The target, peptidyl-tRNA hydrolase from Methanococcus maripaludis: MYEQAIVIRNDLKMGKGKMAAQACHASIQAFLHAQKISSSAVSGWMNEGQKKVVLKVNSEKELLEIFKNVNIEGLPCSLIRDAGRTQVEPGSLTAVGIGPEKEEKISKVTKDLKLL

The starting nanobody: EVQLVESGGGLVQPGGSLRLSCAASGRTDRIIFMAWYRQAPGKGRELVAGIFSDGGINYADSVKGRFTISRDNAKNTLYLQMNSLRPEDTAVYYCVAIMWDEDGSDVDTFSSIMYWGQGTLVTVSS

The predicted pose of the binder on its target:
Amino acid sequence: MYEQAIVIRNDLKMGKGKMAAQACHASIQAFLHAQKISSSAVSGWMNEGQKKVVLKVNSEKELLEIFKNVNIEGLPCSLIRDAGRTQVEPGSLTAVGIGPEKEEKISKVTKDLKLL
Amino acid sequence: EVQLVESGGGLVQPGGSLRLSCAASGRTDRIIFMAWYRQAPGKGRELVAGIFSDGGINYADSVKGRFTISRDNAKNTLYLQMNSLRPEDTAVYYCVAIMWDEDGSDVDTFSSIMYWGQGTLVTVSS
């Protein structure tokens, strides 16, 4: 079974529309990276109906830790940041996309996370 | 955009050493993570070693203790020192950079983008 995991910053209290858009960004970018890393995983996921699980974290530190762990495992991933609109500081990190890949591999990174 | 150009591949006997280089040019100020991936014939691409912009370093288990990743920020160059090479290290080695999307002036979201070099062949053979 193949899946894609999307990890959302629940602590940011994003409105429903913004949260959905961030998840879409995370999903698409992770998919594009997965095509370069493992075309067989992408094909398997597409053939199985593109299963997605949406998970949450409650801090930027937790989100970065997930991103780092995903890269350590060599899994396809994406990191999403709000633009910040105005000057000065980069905007908040909002989401991480992981995979698509085999559920067992994604689990190594996501097993302690709760569903959004 | 960023351009990544690898060099240093070649033929080497088992037990030998090679040093790979990856010159990064263009908009390098937004890089989050740089890495070496490799692809053996008929296989997918696998992570070999990575370095995060905050200095964190990781290695695949199969290369720990034999390979060393480093980065020269002044030259925007990523290195992979490969020692004690084995036939199973034979692969095309790719330099990879993950960086923020450059073209986001009027958007409310930035995404990380993964860029790949063209690859350099390492052959470990008697």

The site spanned a target strand, Cys77 to Asp82, and the helices beside it, with residues numbered sequentially along each chain rather than by an antibody scheme. The nanobody's CDR3 loop ran along this strand, its Ser112, Phe110 and Asp108 pairing backbone to backbone with target Leu79, Arg81 and Ala83. CDR1 and CDR2 met the helix bearing target Phe67, Lys68, Asn71 and Ile72, while framework residues covered target Lys36 and Ile37. All structures and binding outcomes here were computed predictions, not measurements.

The first mutant had glutamate in place of Thr109, methionine in place of Ser112 and threonine in place of Ile113, and it was a far poorer predicted binder. Glu109 kept a hydrogen bond to target Gln22 and added one to His25. Met112 reached target His33, Phe67, Cys77 and Ser78, but lacked the hydroxyl through which serine had bonded to the Leu79 backbone. Position 113 stayed peripheral. Larger side chains may have crowded the paired strands, though no single swap could be blamed.

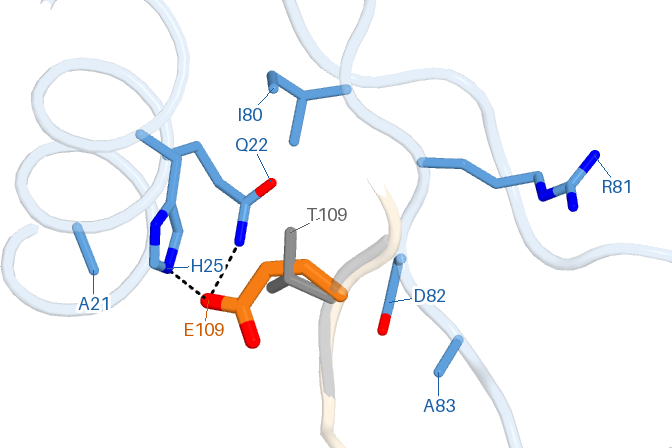
Glutamate (orange) in place of Thr109 (gray), with target residues including Gln22, His25 and Ile80 in blue. Dashes in these pictures mark polar contacts in a single prediction; the description keeps to bonds found in a majority of the models.

Phenylalanine in place of Asn58, valine in place of Ser111 and histidine in place of Met114 left predicted binding about level with the parent sequence, the best design so far. Ser111 had touched target Gln29, and valine also reached His25 and Ile80. Phe58 added target Asn71, while His114 hydrogen-bonded to target His33 and exchanged Ile37 for Cys77. Contacts lost elsewhere may have offset these additions.

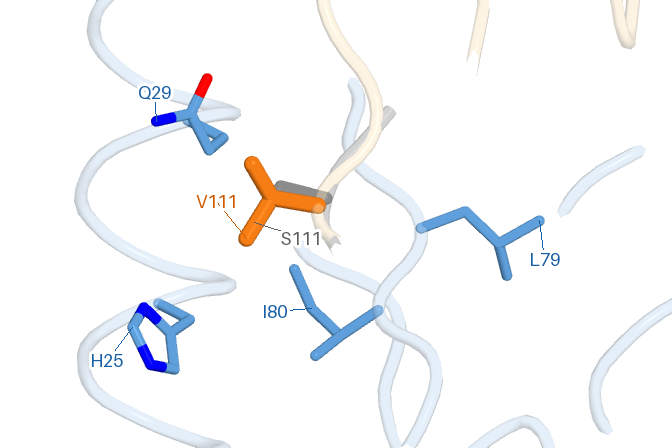
Valine in place of Ser111, with target His25, Gln29, Leu79 and Ile80.

Pairing leucine in place of Phe110 with valine in place of Ser111 made no real predicted difference. Leu110 kept the backbone bond and packing with target Arg81 but let go of Ala83, and Val111 again widened its footprint.

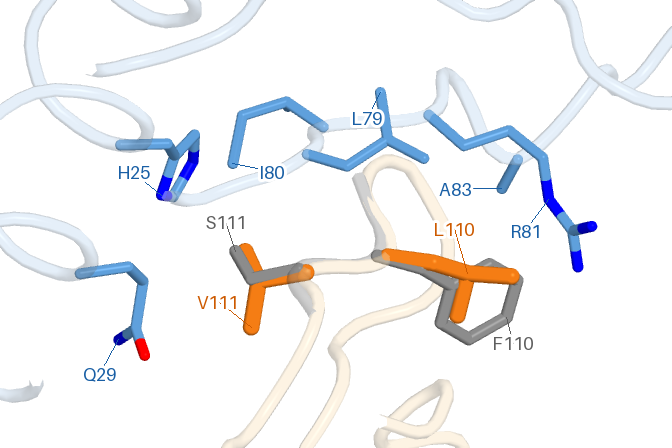
Leucine in place of Phe110 and valine in place of Ser111, with target His25, Gln29, Ile80 and Arg81.

With phenylalanine in place of Asn58 and valine in place of Ile113, the result was a predicted loss. Local contacts did not explain it, since position 58 still rested on target Ile72 and position 113 only grazed the surface. Farther off, nanobody Tyr37, Arg45 and Trp116 all lost contacts with target Ile37, suggesting a loosened framework edge.

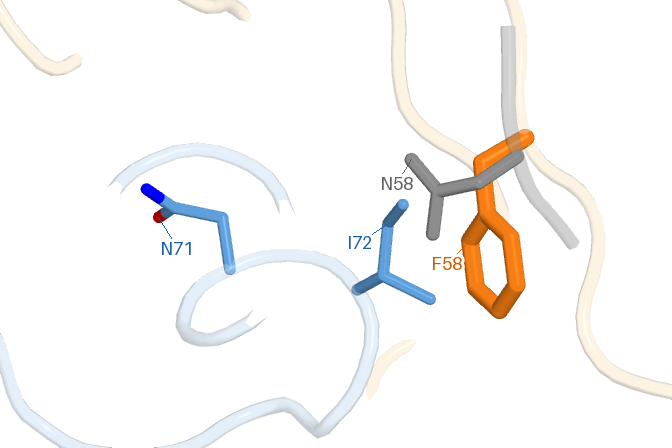
Phenylalanine in place of Asn58, with target Asn71 and Ile72.

A mutant with methionine in place of Asn58, lysine in place of Phe110 and valine in place of Ser111 was predicted to bind much like the parent sequence. Met58 stayed on target Ile72, and Val111 spread as before. Lys110 preserved the contacts with target Arg81 and Ala83, a reminder that backbone pairing can survive very different side chains.

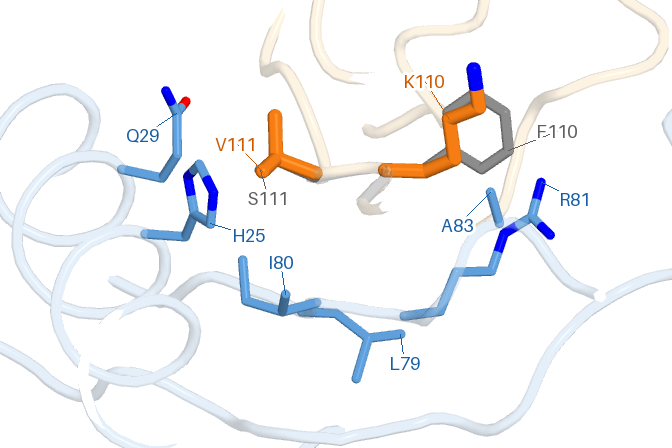
Lysine in place of Phe110 and valine in place of Ser111, with target His25, Gln29, Arg81 and Ala83.

Glutamine in place of Ile98, together with lysine in place of Asp108, brought neither a predicted gain nor a loss. Isoleucine had only brushed target Phe67 and Asn71, whereas glutamine lay against the ring and hydrogen-bonded to the amide. Lys108 retained the backbone bond to target Ala83 despite the reversed charge.

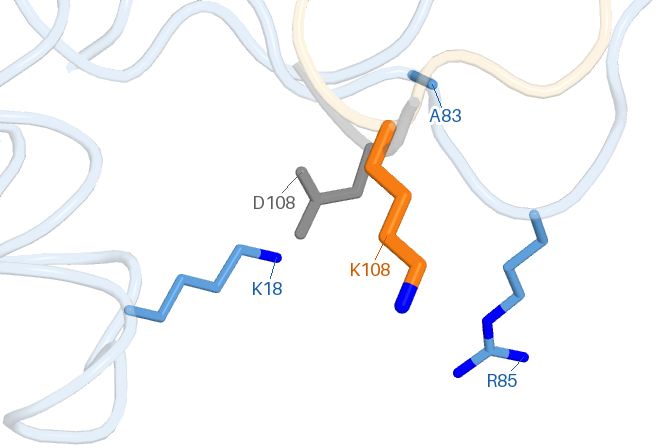
Lysine in place of Asp108, with target Lys18, Ala83 and Arg85.

On its own, leucine in place of Phe110 was neutral in the prediction. It met target Arg81 and Ala83 as phenylalanine had, so the aromatic ring appeared dispensable.

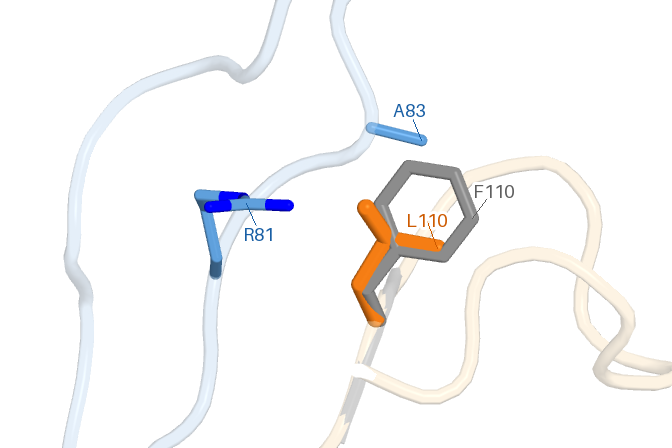
Leucine in place of Phe110, with target Arg81 and Ala83.

Valine in place of Ser111, as a single swap, left predicted binding essentially unchanged. Its branched side chain added target His25 and Ile80 to the Gln29 contact, showing that touching more of a target need not improve a design.

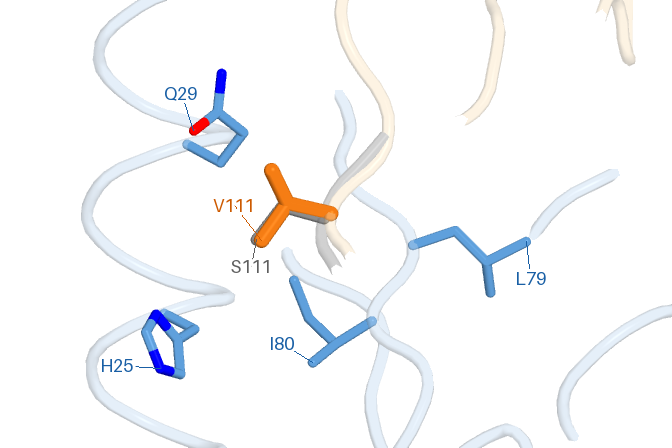
Valine in place of Ser111, beside target His25, Gln29, Leu79 and Ile80.

Aspartate in place of Phe52 gave a comparable predicted binder. The ring had leaned on target Lys68 and Asn71; the carboxylate formed a salt bridge with Lys68 but left Asn71, plausibly an even trade.

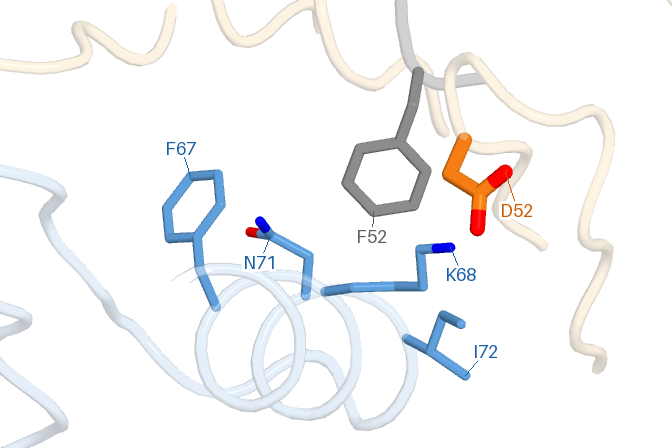
Aspartate in place of Phe52, with target Phe67, Lys68, Asn71 and Ile72.

With proline in place of Asp108, predicted binding held steady. The backbone bond to target Ala83 persisted, as it had with lysine, so this position seemed to work mainly through its main chain. The starting nanobody was still the parent sequence.

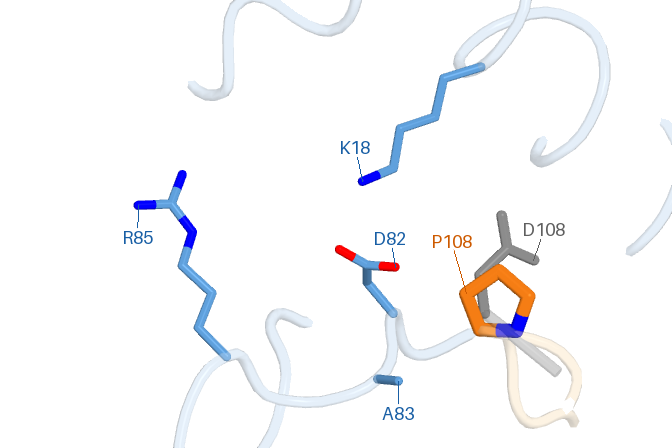
Proline in place of Asp108, with target Lys18, Asp82, Ala83 and Arg85.

Glutamate in place of Ile98 and leucine in place of Phe110 produced a predicted gain, and this mutant became the parent sequence. Glu98 turned glancing contacts into packing on target Phe67 and a hydrogen bond to Asn71, while Leu110 kept the existing ones. Because leucine alone had been neutral, glutamate was the likelier cause, at least in this pairing. Glutamine had made the same contacts without benefit alongside Lys108, however, so they were not a full explanation.

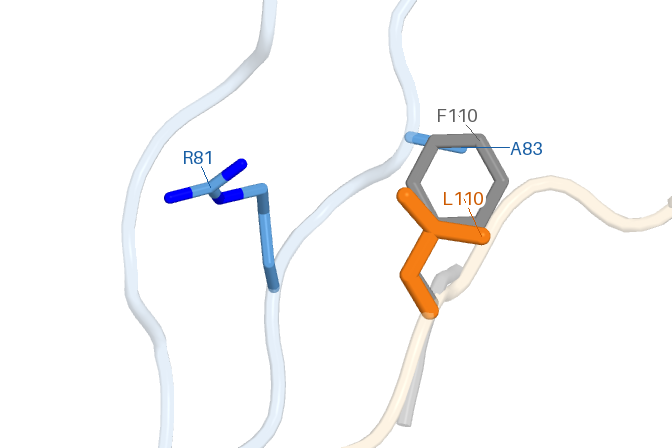
Leucine in place of Phe110, beside target Arg81 and Ala83.

Tryptophan in place of Asn58, threonine in place of Asp103 and serine in place of Met114 caused a large predicted loss and were dropped. Trp58 still touched target Ile72 but lacked the bond to its backbone that asparagine made in the parent sequence. Met114 had packed against target His33 and bonded to it through the main chain, whereas serine hardly reached it. Position 103 had no lasting contact either way. The weakened hold on either helix could have been responsible.

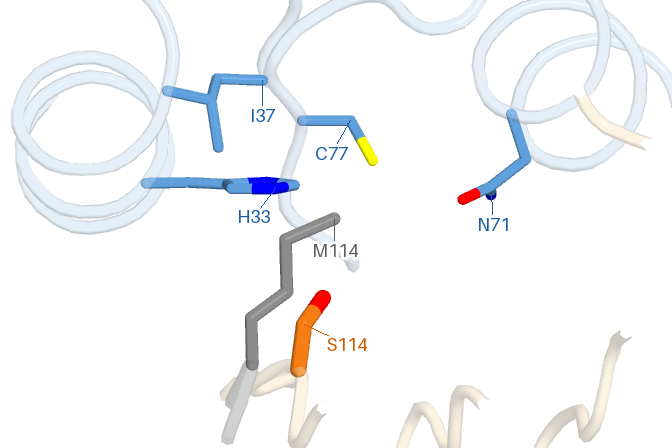
Serine in place of Met114, with target His33, Ile37, Asn71 and Cys77.

The mutant carrying tryptophan in place of Glu98, serine in place of Thr109 and phenylalanine in place of Leu110 was a much poorer predicted binder, so the parent sequence stood. Trp98 abandoned target Phe67 and Asn71 for His33, Cys77 and Ser78. Ser109 bonded to target His25 but gave up threonine's packing there and its bond to Gln22. Nanobody Arg45 also lost its bonds to the target backbone. Since position 110 had been tolerant, suspicion fell on the other swaps.

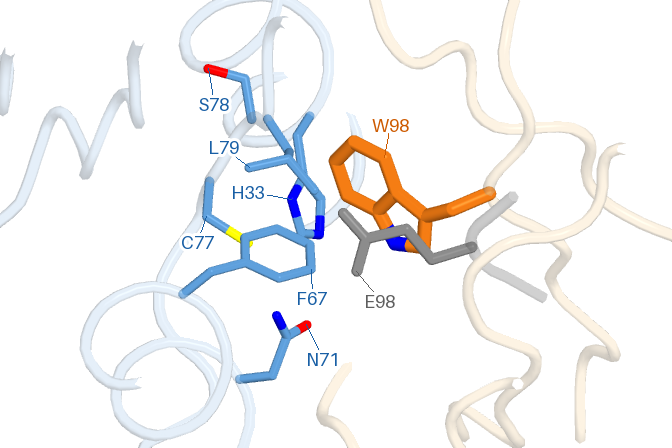
Tryptophan in place of Glu98, with target His33, Phe67, Asn71, Cys77 and Ser78.

Aspartate in place of Gly56, glutamine in place of Glu98 and histidine in place of Met114 made a better predicted binder, and all three were carried forward. Where glycine had made no stable contact, Asp56 joined nanobody Asp54 in salt-bridging target Lys68. Gln98 stayed on target Phe67 without the Asn71 bond, and His114 lay against target His33 and Cys77, without methionine's backbone bond to His33. The added charge pairing was a plausible contributor, but no mutant isolated it.

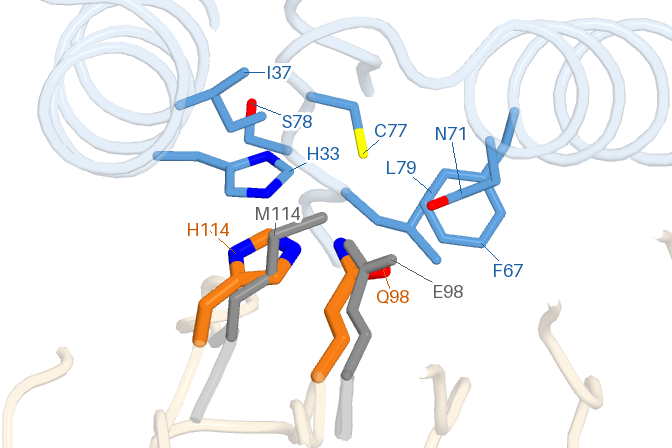
Glutamine in place of Glu98 and histidine in place of Met114, with target His33, Phe67, Asn71 and Cys77.

Alanine in place of Phe33 yielded a slight predicted gain and was kept. Phenylalanine had rested on target Asn71, while alanine made no persistent contact, so the contacts did not explain the improvement.

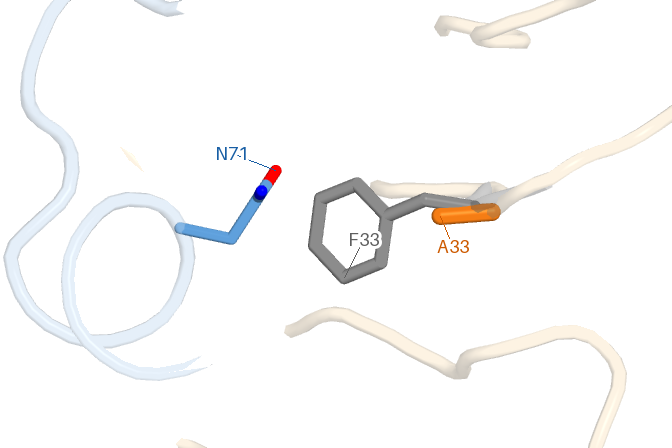
Alanine in place of Phe33, with target Asn71.

That mutant was the best overall, a far better predicted binder than the starting nanobody, with a confidently modelled interface. It carried Ala33, Asp56, Gln98, Leu110 and His114.

Its sequence: EVQLVESGGGLVQPGGSLRLSCAASGRTDRIIAMAWYRQAPGKGRELVAGIFSDGDINYADSVKGRFTISRDNAKNTLYLQMNSLRPEDTAVYYCVAQMWDEDGSDVDTLSSIHYWGQGTLVTVSS

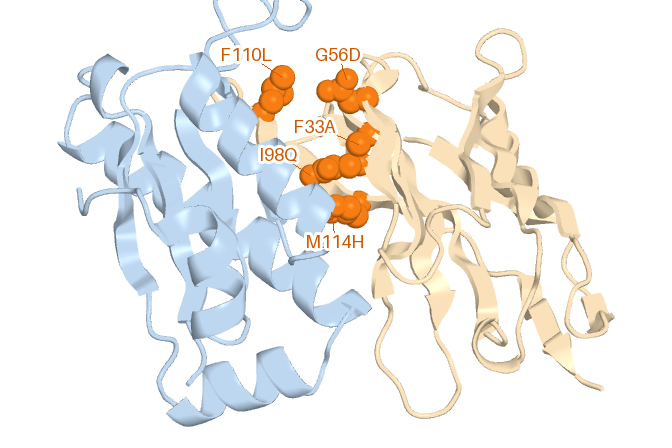
The final complex, with the target in pale blue, the nanobody in pale orange and the side chains that differ from the start as orange spheres.

For this target, the predictions favored a CDR3 whose backbone paired with target Leu79, Arg81 and Ala83, with nanobody Trp100, never varied, lying across the strand. Binder positions 108, 110 and 111 tolerated the alternatives tried, whereas the small hydroxyl residues Thr109 and Ser112 were best left alone. Around this core, the favored design had acidic residues at 54 and 56 facing target Lys68, a medium-length polar side chain at 98 against target Phe67, histidine at 114 against target His33 and Cys77, and, by a small margin, alanine at binder position 33. Its framework stayed seated on target Lys36 and Ile37.

The predictions disfavored combinations that replaced Thr109, enlarged Ser112, put tryptophan at 58 or 98, or shrank 114 to serine, although none of those swaps was tested alone. Every poorer predicted binder also lost some framework contact with target Ile37, which made that edge look worth preserving.